The target is an RNA-binding S4 domain-containing protein from Acidobacteriota.

Target sequence: MDKWLWAARFFKTRAMAAKACDLGRIKSHGTEAKPARDVKAGDMLQIKTEGGDYEVEVLGLSEMRGPAAVAHTLYRETDASKDAREKAAAERKAMQEFMPLPERRPSKRDRRRIIQFRGGR

Starting nanobody, numbered sequentially along its chain: EVQLVESGGGVVQPGGSLRLSCAASGFTFSDFALYWYRQAAGIERELIASINIVGISYYADSVKGRFTISRDNSENTMYLQMNSLRAEDTGLYYCVKPRGYGSSPSESKEVWGQGTLVTVSS

Backbone model:
């Protein structure tokens, strides 16, 4: 299981894929999958990652990690999984609009205005 | 026990065509993604095409639009149709069965064929 998840690029390293299995983040046919569990063609996997949750059908056995385009041929994501990830992305974007995070340092001018406001200047 | 035998290589003129075959045995062919690599002299092996179990394929930019990978699961054979061949396509062409869990431990190993030579020259 862990080697296939790594080859399919759900995780950056094989160790991260094995840890995800041990943490119960990977299910095969609804049952938690251990790192050493066999992957078979046609398996339905549920994969929880930091980048999103995926539901996929296995379209090929391979433990060779190639380019992302090759990795995407090893599986087919369900429409429900795609829709759920798109909704989560839209919610994060909307949340950023309501709670803007500083992507850069405030200017020295901005700091002075804040200080003057607090100081009654 | 796992065997991959490439064939169909040869000498061809620029703009010509060749069809490579990869006859496979000793594993459950229909369960595996399969690969074509090539190696020009003095260069690292290059992945040029892959195919999954339902025929969805990948091509390297260097061959896209000119090469077509296919598979016949009933014959345990993978093909590479090479059109509009160029001098830079000269090299050894390998079919590859990746590492993966199969029906037995002998099916789990990465296996490379011996290669078939393609020479594109005028």
């Amino acid at each position: 299981m862990d080697k296939w998840l790594w080859a399919a690029r759900f995780f950056k390293t094989r160790a991260m894929a094995a840890k995800a299995c041990d943490l119960g983040r990977i299910k095969s046919h609804g049952t938690e999958a251990k790192p050493a569990r066999d992957v078979k063609a046609g398996d339905m996997l549920q994969i929880k990652t930091e980048g999103g949750d995926y539901e996929v059908e296995v379209l090929g056995l391979s433990e060779m990690r190639g380019p992302a385009a090759v990795a995407h041929t090893l599986y087919r994501e369900t429409d429900a999984s795609k829709d759920a990830r798109e909704k989560a992305a839209a919610e994060r974007k909307a949340m950023q609009e309501f709670m803007p995070l500083p992507e850069r340092r405030p200017s020295k001018r901005d700091r002075r205005r804040i200080i003057q406001f607090r100081g009654g200047r | 026990e796992v065997q991959l035998v490439e064939s169909g290589g040869g000498v061809v003129q620029p703009g010509g065509s060749l069809r490579l075959s990869c006859a496979a045995s000793g594993f459950t062919f229909s369960d595996f993604a399969l690969y074509w690599y090539r190696q020009a002299a003095g260069i690292e092996r290059e992945l040029i095409a892959s195919i999954n179990i339902v025929g969805i394929s990948y091509y390297a930019d260097s061959v896209k639009g000119r090469f077509t990978i296919s598979r016949d699961n009933s014959e345990n054979t993978m093909y590479l149709q090479m059109n509009s061949l160029r001098a830079e396509d000269t090299g050894l062409y390998y079919c590859v069965k990746p590492r993966g869990y199969g029906s037995s431990p002998s099916e789990s190993k990465e296996v490379w064929g011996q290669g078939t030579l393609v020479t594109v020259s005028s």

All structures and binding changes described here are computed predictions, not experimental observations.

## Step 1: Val54→Leu

Q: Val54, in the binder's CDR2, rests against the target's Leu59. What does Val54→Leu do?

A: Predicted binding is much weaker than for the starting design, and the variant has no reliable placement on the target. Leucine is also hydrophobic, so its extra length or different branching may be the difficulty.

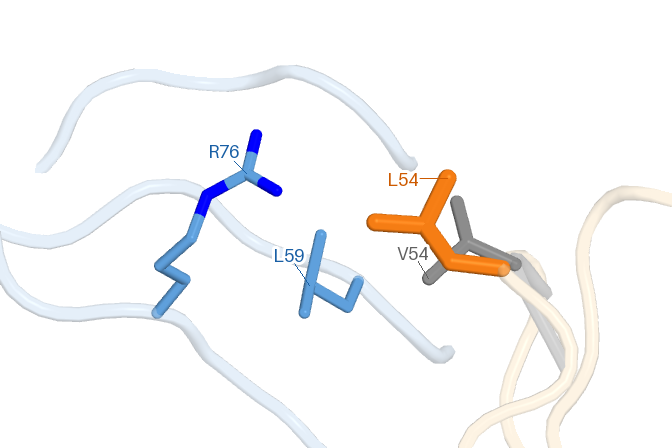
Val54→Leu beside target Leu59 and Arg76, with the old side chain in gray, the new one in orange and target residues in blue. Only one of the repeated predictions is pictured each time, with dashes for its possible hydrogen bonds; the text counts only contacts that most of the models share.

## Step 2: Ser50→Asp

Q: Ser50 in CDR2 only grazes target Val70 and Thr73. How does Ser50→Asp fare?

A: It scores far below the starting design, and its binding geometry is uncertain. A plausible cause is that the carboxylate must shed water beside an uncharged patch of helix that offers little in return.

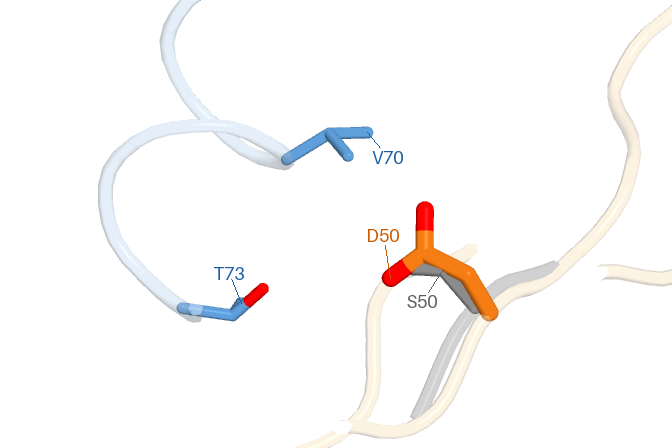
Ser50→Asp, superimposed on the earlier design's pose, with target Val70 and Thr73.

## Step 3: Asp31→Arg

Q: Asp31 in CDR1 lies against target Ala41 and Leu61, and its backbone hydrogen-bonds to that of Leu61. What follows from Asp31→Arg?

A: This replacement is expected to reduce affinity sharply. No dependable complex emerges. Arginine could in principle keep the backbone bond, which suggests that its bulk or reversed charge is responsible.

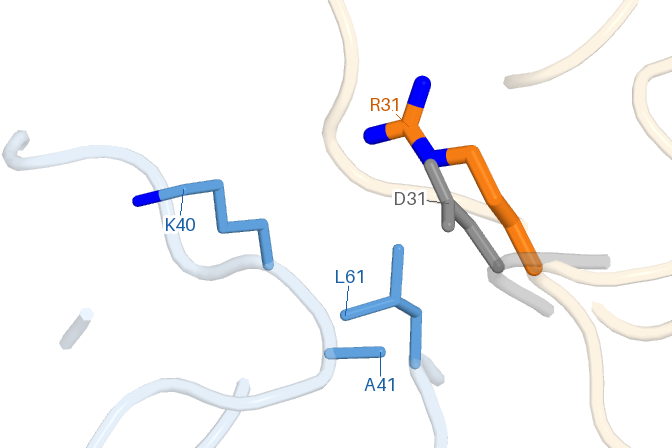
Asp31→Arg near target Lys40, Ala41 and Leu61.

## Step 4: Phe32→Tyr

Q: Phe32 in CDR1 packs against target Leu61. What happens when Phe32→Tyr adds a hydroxyl to the ring?

A: The variant is far inferior to the starting design by the score, and it cannot be positioned with confidence. The hydroxyl may lack room or a hydrogen-bond partner in these nonpolar surroundings.

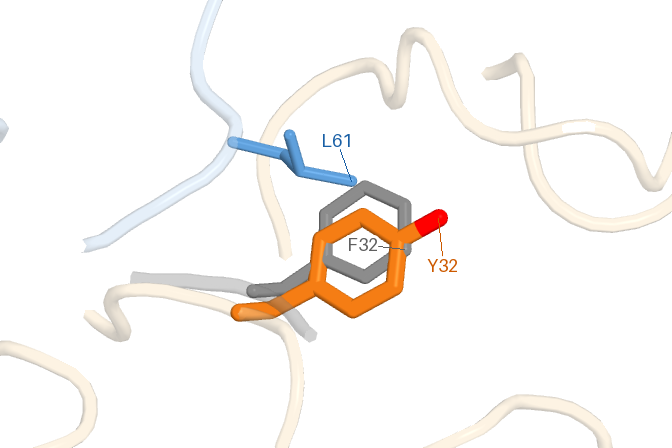
Phe32→Tyr next to target Leu61.

## Step 5: Asn52→His

Q: Asn52 in CDR2 touches target Leu59 and Thr73 and hydrogen-bonds to the Thr73 backbone. How does Asn52→His compare?

A: Predicted binding is far weaker, with no trustworthy pose to inspect. Histidine can also form hydrogen bonds, but its ring probably cannot match the fit of the smaller amide.

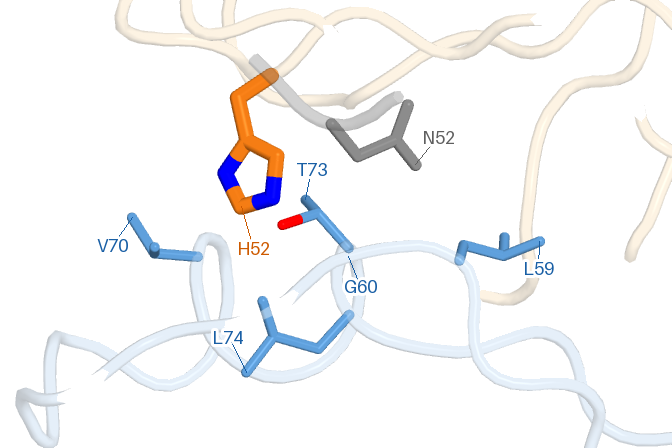
Asn52→His among target Leu59, Gly60, Val70, Thr73 and Leu74.

## Step 6: Phe32→Leu

Q: Phe32→Leu exchanges the binder's aromatic contact with target Leu61 for a branched aliphatic side chain. What is the result?

A: It scores far below the starting design, which is still the best design so far. The bound arrangement is unresolved. Taken with the tyrosine result, this suggests that neither hydrophobicity nor an aromatic ring is enough by itself.

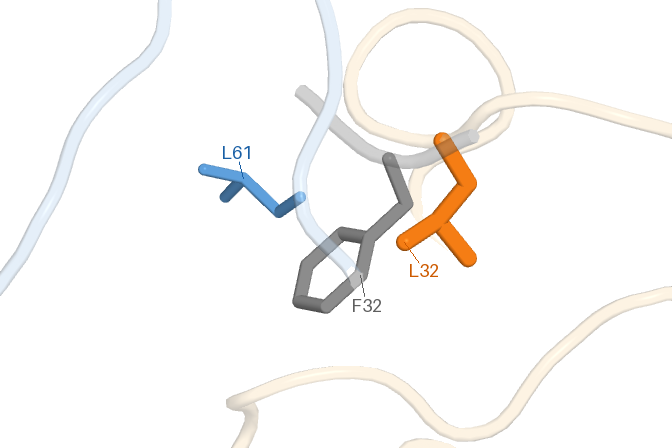
Phe32→Leu next to target Leu61.

## Step 7: Arg99→Gly

Q: Arg99 in CDR3 meets target Glu63 through packing, a salt bridge and a backbone hydrogen bond, while sitting near the like charge of target Lys3. What does Arg99→Gly do?

A: Predicted binding is much stronger, and this variant becomes the best design so far. Gly99 keeps the backbone bond to Glu63, while the packing, the salt bridge and the close approach to Lys3 disappear. Relief of repulsion may contribute, as may the extra room and backbone freedom of glycine. A salt bridge alone does not show that a side chain is helping.

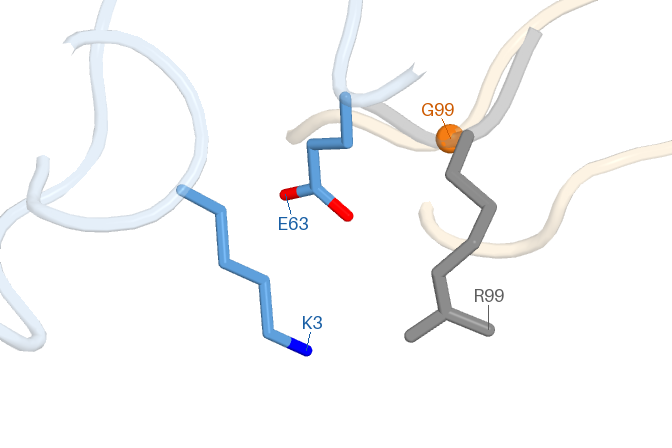
Arg99→Gly with target Lys3 and Glu63.

## Step 8: Phe32→Gln

Q: With Gly99 carried forward, how does Phe32→Gln fare at the binder's contact with target Leu61?

A: By the score, it is far inferior to the best design so far. No convincing pose is found. A flexible, polar amide is probably a poor substitute for a broad nonpolar ring against leucine.

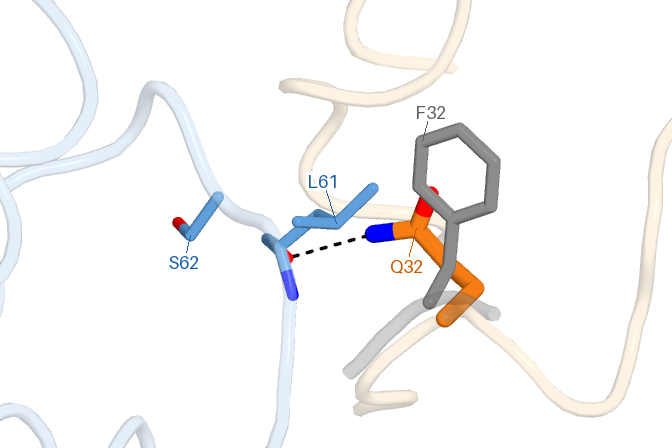
Phe32→Gln beside target Leu61 and Ser62.

## Step 9: Gly99→Lys

Q: The binder's Gly99 holds target Glu63 through a backbone hydrogen bond. What comes of Gly99→Lys?

A: The replacement is expected to reduce affinity greatly, and the binder's placement becomes uncertain. Lysine restores a long, positive side chain, so it may bring back the same crowding or repulsion from target Lys3 suspected for arginine.

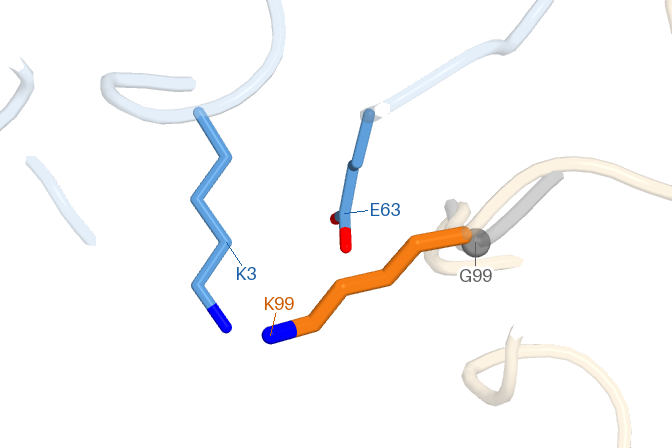
Gly99→Lys, superimposed on the earlier design's pose, with target Lys3 and Glu63.

## Step 10: Gly100→Ile

Q: Gly100 in CDR3 makes only glancing contact with target Glu63. What does Gly100→Ile change?

A: It scores about level with the best design so far, so Gly100 stays. Ile100 packs against target Trp4 and Leu61, while the binder's Tyr101 trades its contact with target Asp38 for one with Ala36. The new packing may be offset by this rearrangement of the loop.

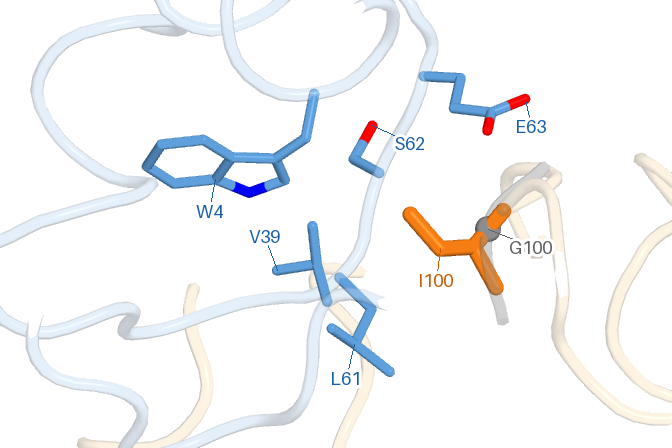
Gly100→Ile among target Trp4, Val39, Leu61, Ser62 and Glu63.

## Step 11: Gly100→Glu

Q: Gly100→Glu puts an acid where the binder's glycine brushes target Glu63. How does it do?

A: Predicted binding is much weaker, and the complex is too uncertain to read contacts from. Since isoleucine is tolerated, charge is a likelier cause than size. The carboxylate could end up near both the target's acidic Glu63 and its nonpolar Leu61.

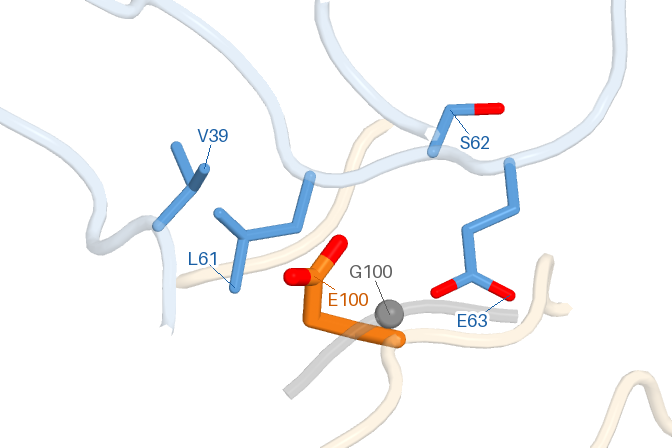
Gly100→Glu near target Val39, Leu61, Ser62 and Glu63.

## Step 12: Ile53→Met

Q: Ile53 in CDR2 leans on target Leu59, and their backbones are hydrogen-bonded. What is the effect of Ile53→Met?

A: The variant scores far below the best design so far. Met53 keeps both interactions and also reaches target Ala41, so the contacts do not explain the loss. One possibility is that the stiffer, β-branched isoleucine holds the loop in shape better.

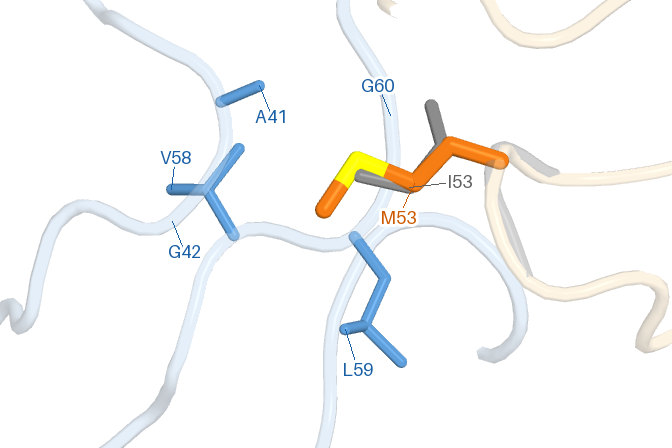
Ile53→Met with target Ala41, Gly42, Val58, Leu59 and Gly60.

## Step 13: Phe32→Met

Q: Phe32→Met puts a flexible nonpolar chain in place of the binder's ring on target Leu61. How does that compare?

A: It is far inferior by the score and yields no reliable binding mode. With tyrosine, leucine and glutamine also falling well short, the position seems to need phenylalanine's particular combination of size, flatness and nonpolar character.

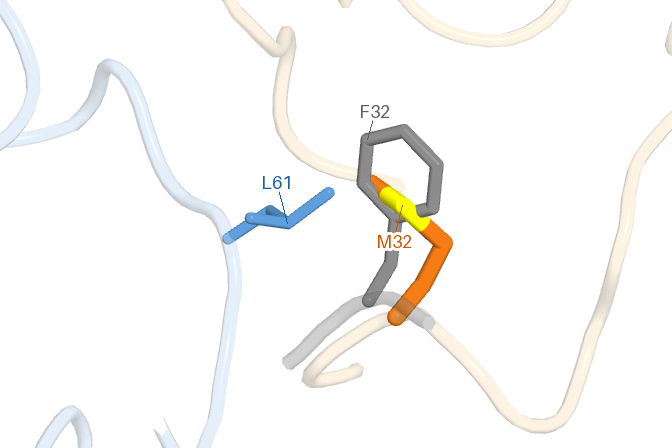
Phe32→Met next to target Leu61.

## Step 14: Ser50→Glu

Q: The binder's Ser50 lies just within reach of target Val70 and Thr73. What happens with Ser50→Glu?

A: Predicted binding is far weaker than for the best design so far, and the pose is in doubt. Like aspartate, the longer acid appears unsuited to this spot. Both are larger than serine as well as charged, so either property could be the cause.

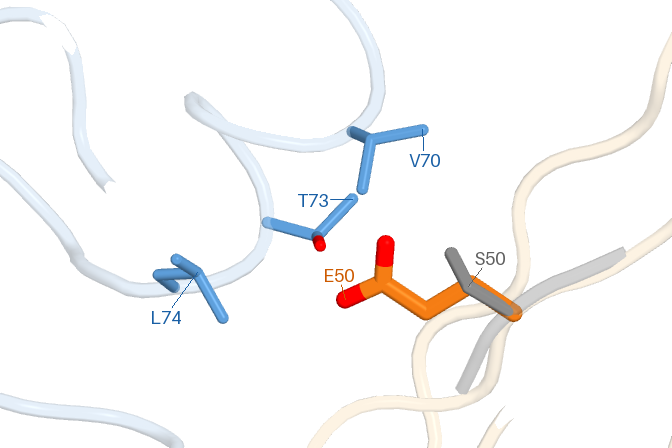
Ser50→Glu, superimposed on the earlier design's pose, with target Val70, Thr73 and Leu74.

## Step 15: Gly99→Glu

Q: Gly99→Glu adds a negative side chain where the binder's backbone bonds to target Glu63. What is the outcome?

A: It scores far below the best design so far. Glu99 keeps the backbone bond and forms a salt bridge with target Lys3, but it also presses against the like-charged Glu63. This mirrors arginine: either charge attracts one target neighbor and repels the other, which may be why glycine outperforms arginine, lysine and glutamate. A need for a small or flexible residue would also fit.

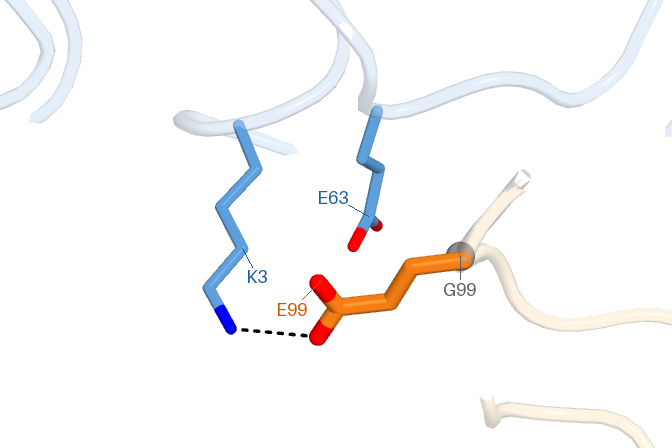
Gly99→Glu with target Lys3 and Glu63.

## Step 16: Ala33→Leu

Q: Ala33 in CDR1 shares a backbone hydrogen bond with target Leu61. What does Ala33→Leu bring?

A: It is expected to enhance affinity, and the replacement is kept. Leu33 preserves the backbone bond and adds packing against target Gly60 and Leu74. The larger side chain probably fills nonpolar space that alanine leaves empty.

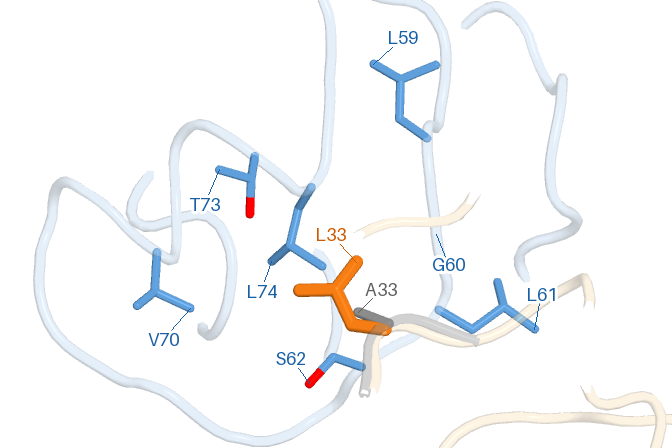
Ala33→Leu among target Leu59, Gly60, Leu61, Ser62, Val70, Thr73 and Leu74.

## The resulting design

The best design overall carries Ala33→Leu/Arg99→Gly. It scores far above the starting design, and its interface is modelled with confidence.

Final sequence: EVQLVESGGGVVQPGGSLRLSCAASGFTFSDFLLYWYRQAAGIERELIASINIVGISYYADSVKGRFTISRDNSENTMYLQMNSLRAEDTGLYYCVKPGGYGSSPSESKEVWGQGTLVTVSS

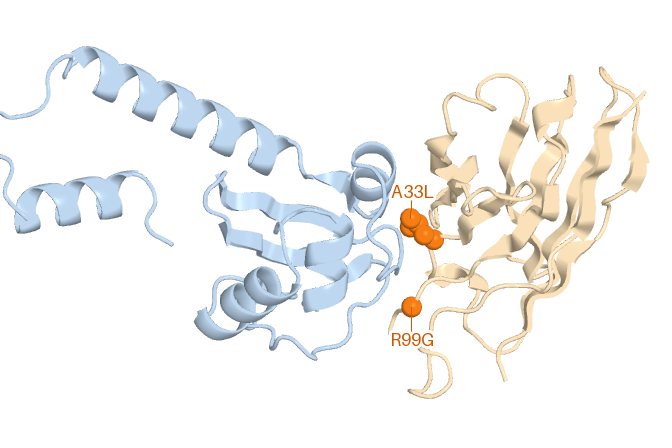
The whole final complex, with the target in pale blue, the binder in pale orange and Ala33→Leu/Arg99→Gly marked by orange spheres.

## What this target wants from a binder

The predictions favor a binder that follows the target loop from Leu59 to Met64. Backbone hydrogen bonds join binder position 53 to target Leu59, positions 31 and 33 to Leu61, and position 99 to Glu63. Around them, the preferred binder side chains are closely fitted and mostly nonpolar: Phe32 against target Leu61, β-branched Ile53 and Val54 against Leu59, and Leu33 against Gly60 and Leu74. The binder's compact Asn52 supplies a hydrogen bond to the target's Thr73 backbone.

Binder Tyr35, Tyr37, Val96, Pro98 and Glu110 surround target Met64, and binder Tyr58 covers target Ala69 and Val70, although no replacement tests these positions.

The predictions favor glycine at binder position 99 over long side chains of either charge, and accept glycine or isoleucine at 100. They argue against acids at 50 and 100, arginine at 31 and histidine at 52, and against even the conservative-looking replacements tried at 32, 53 and 54. Added nonpolar bulk is favored only at 33, where it appears to fill free space while leaving the backbone pairing intact.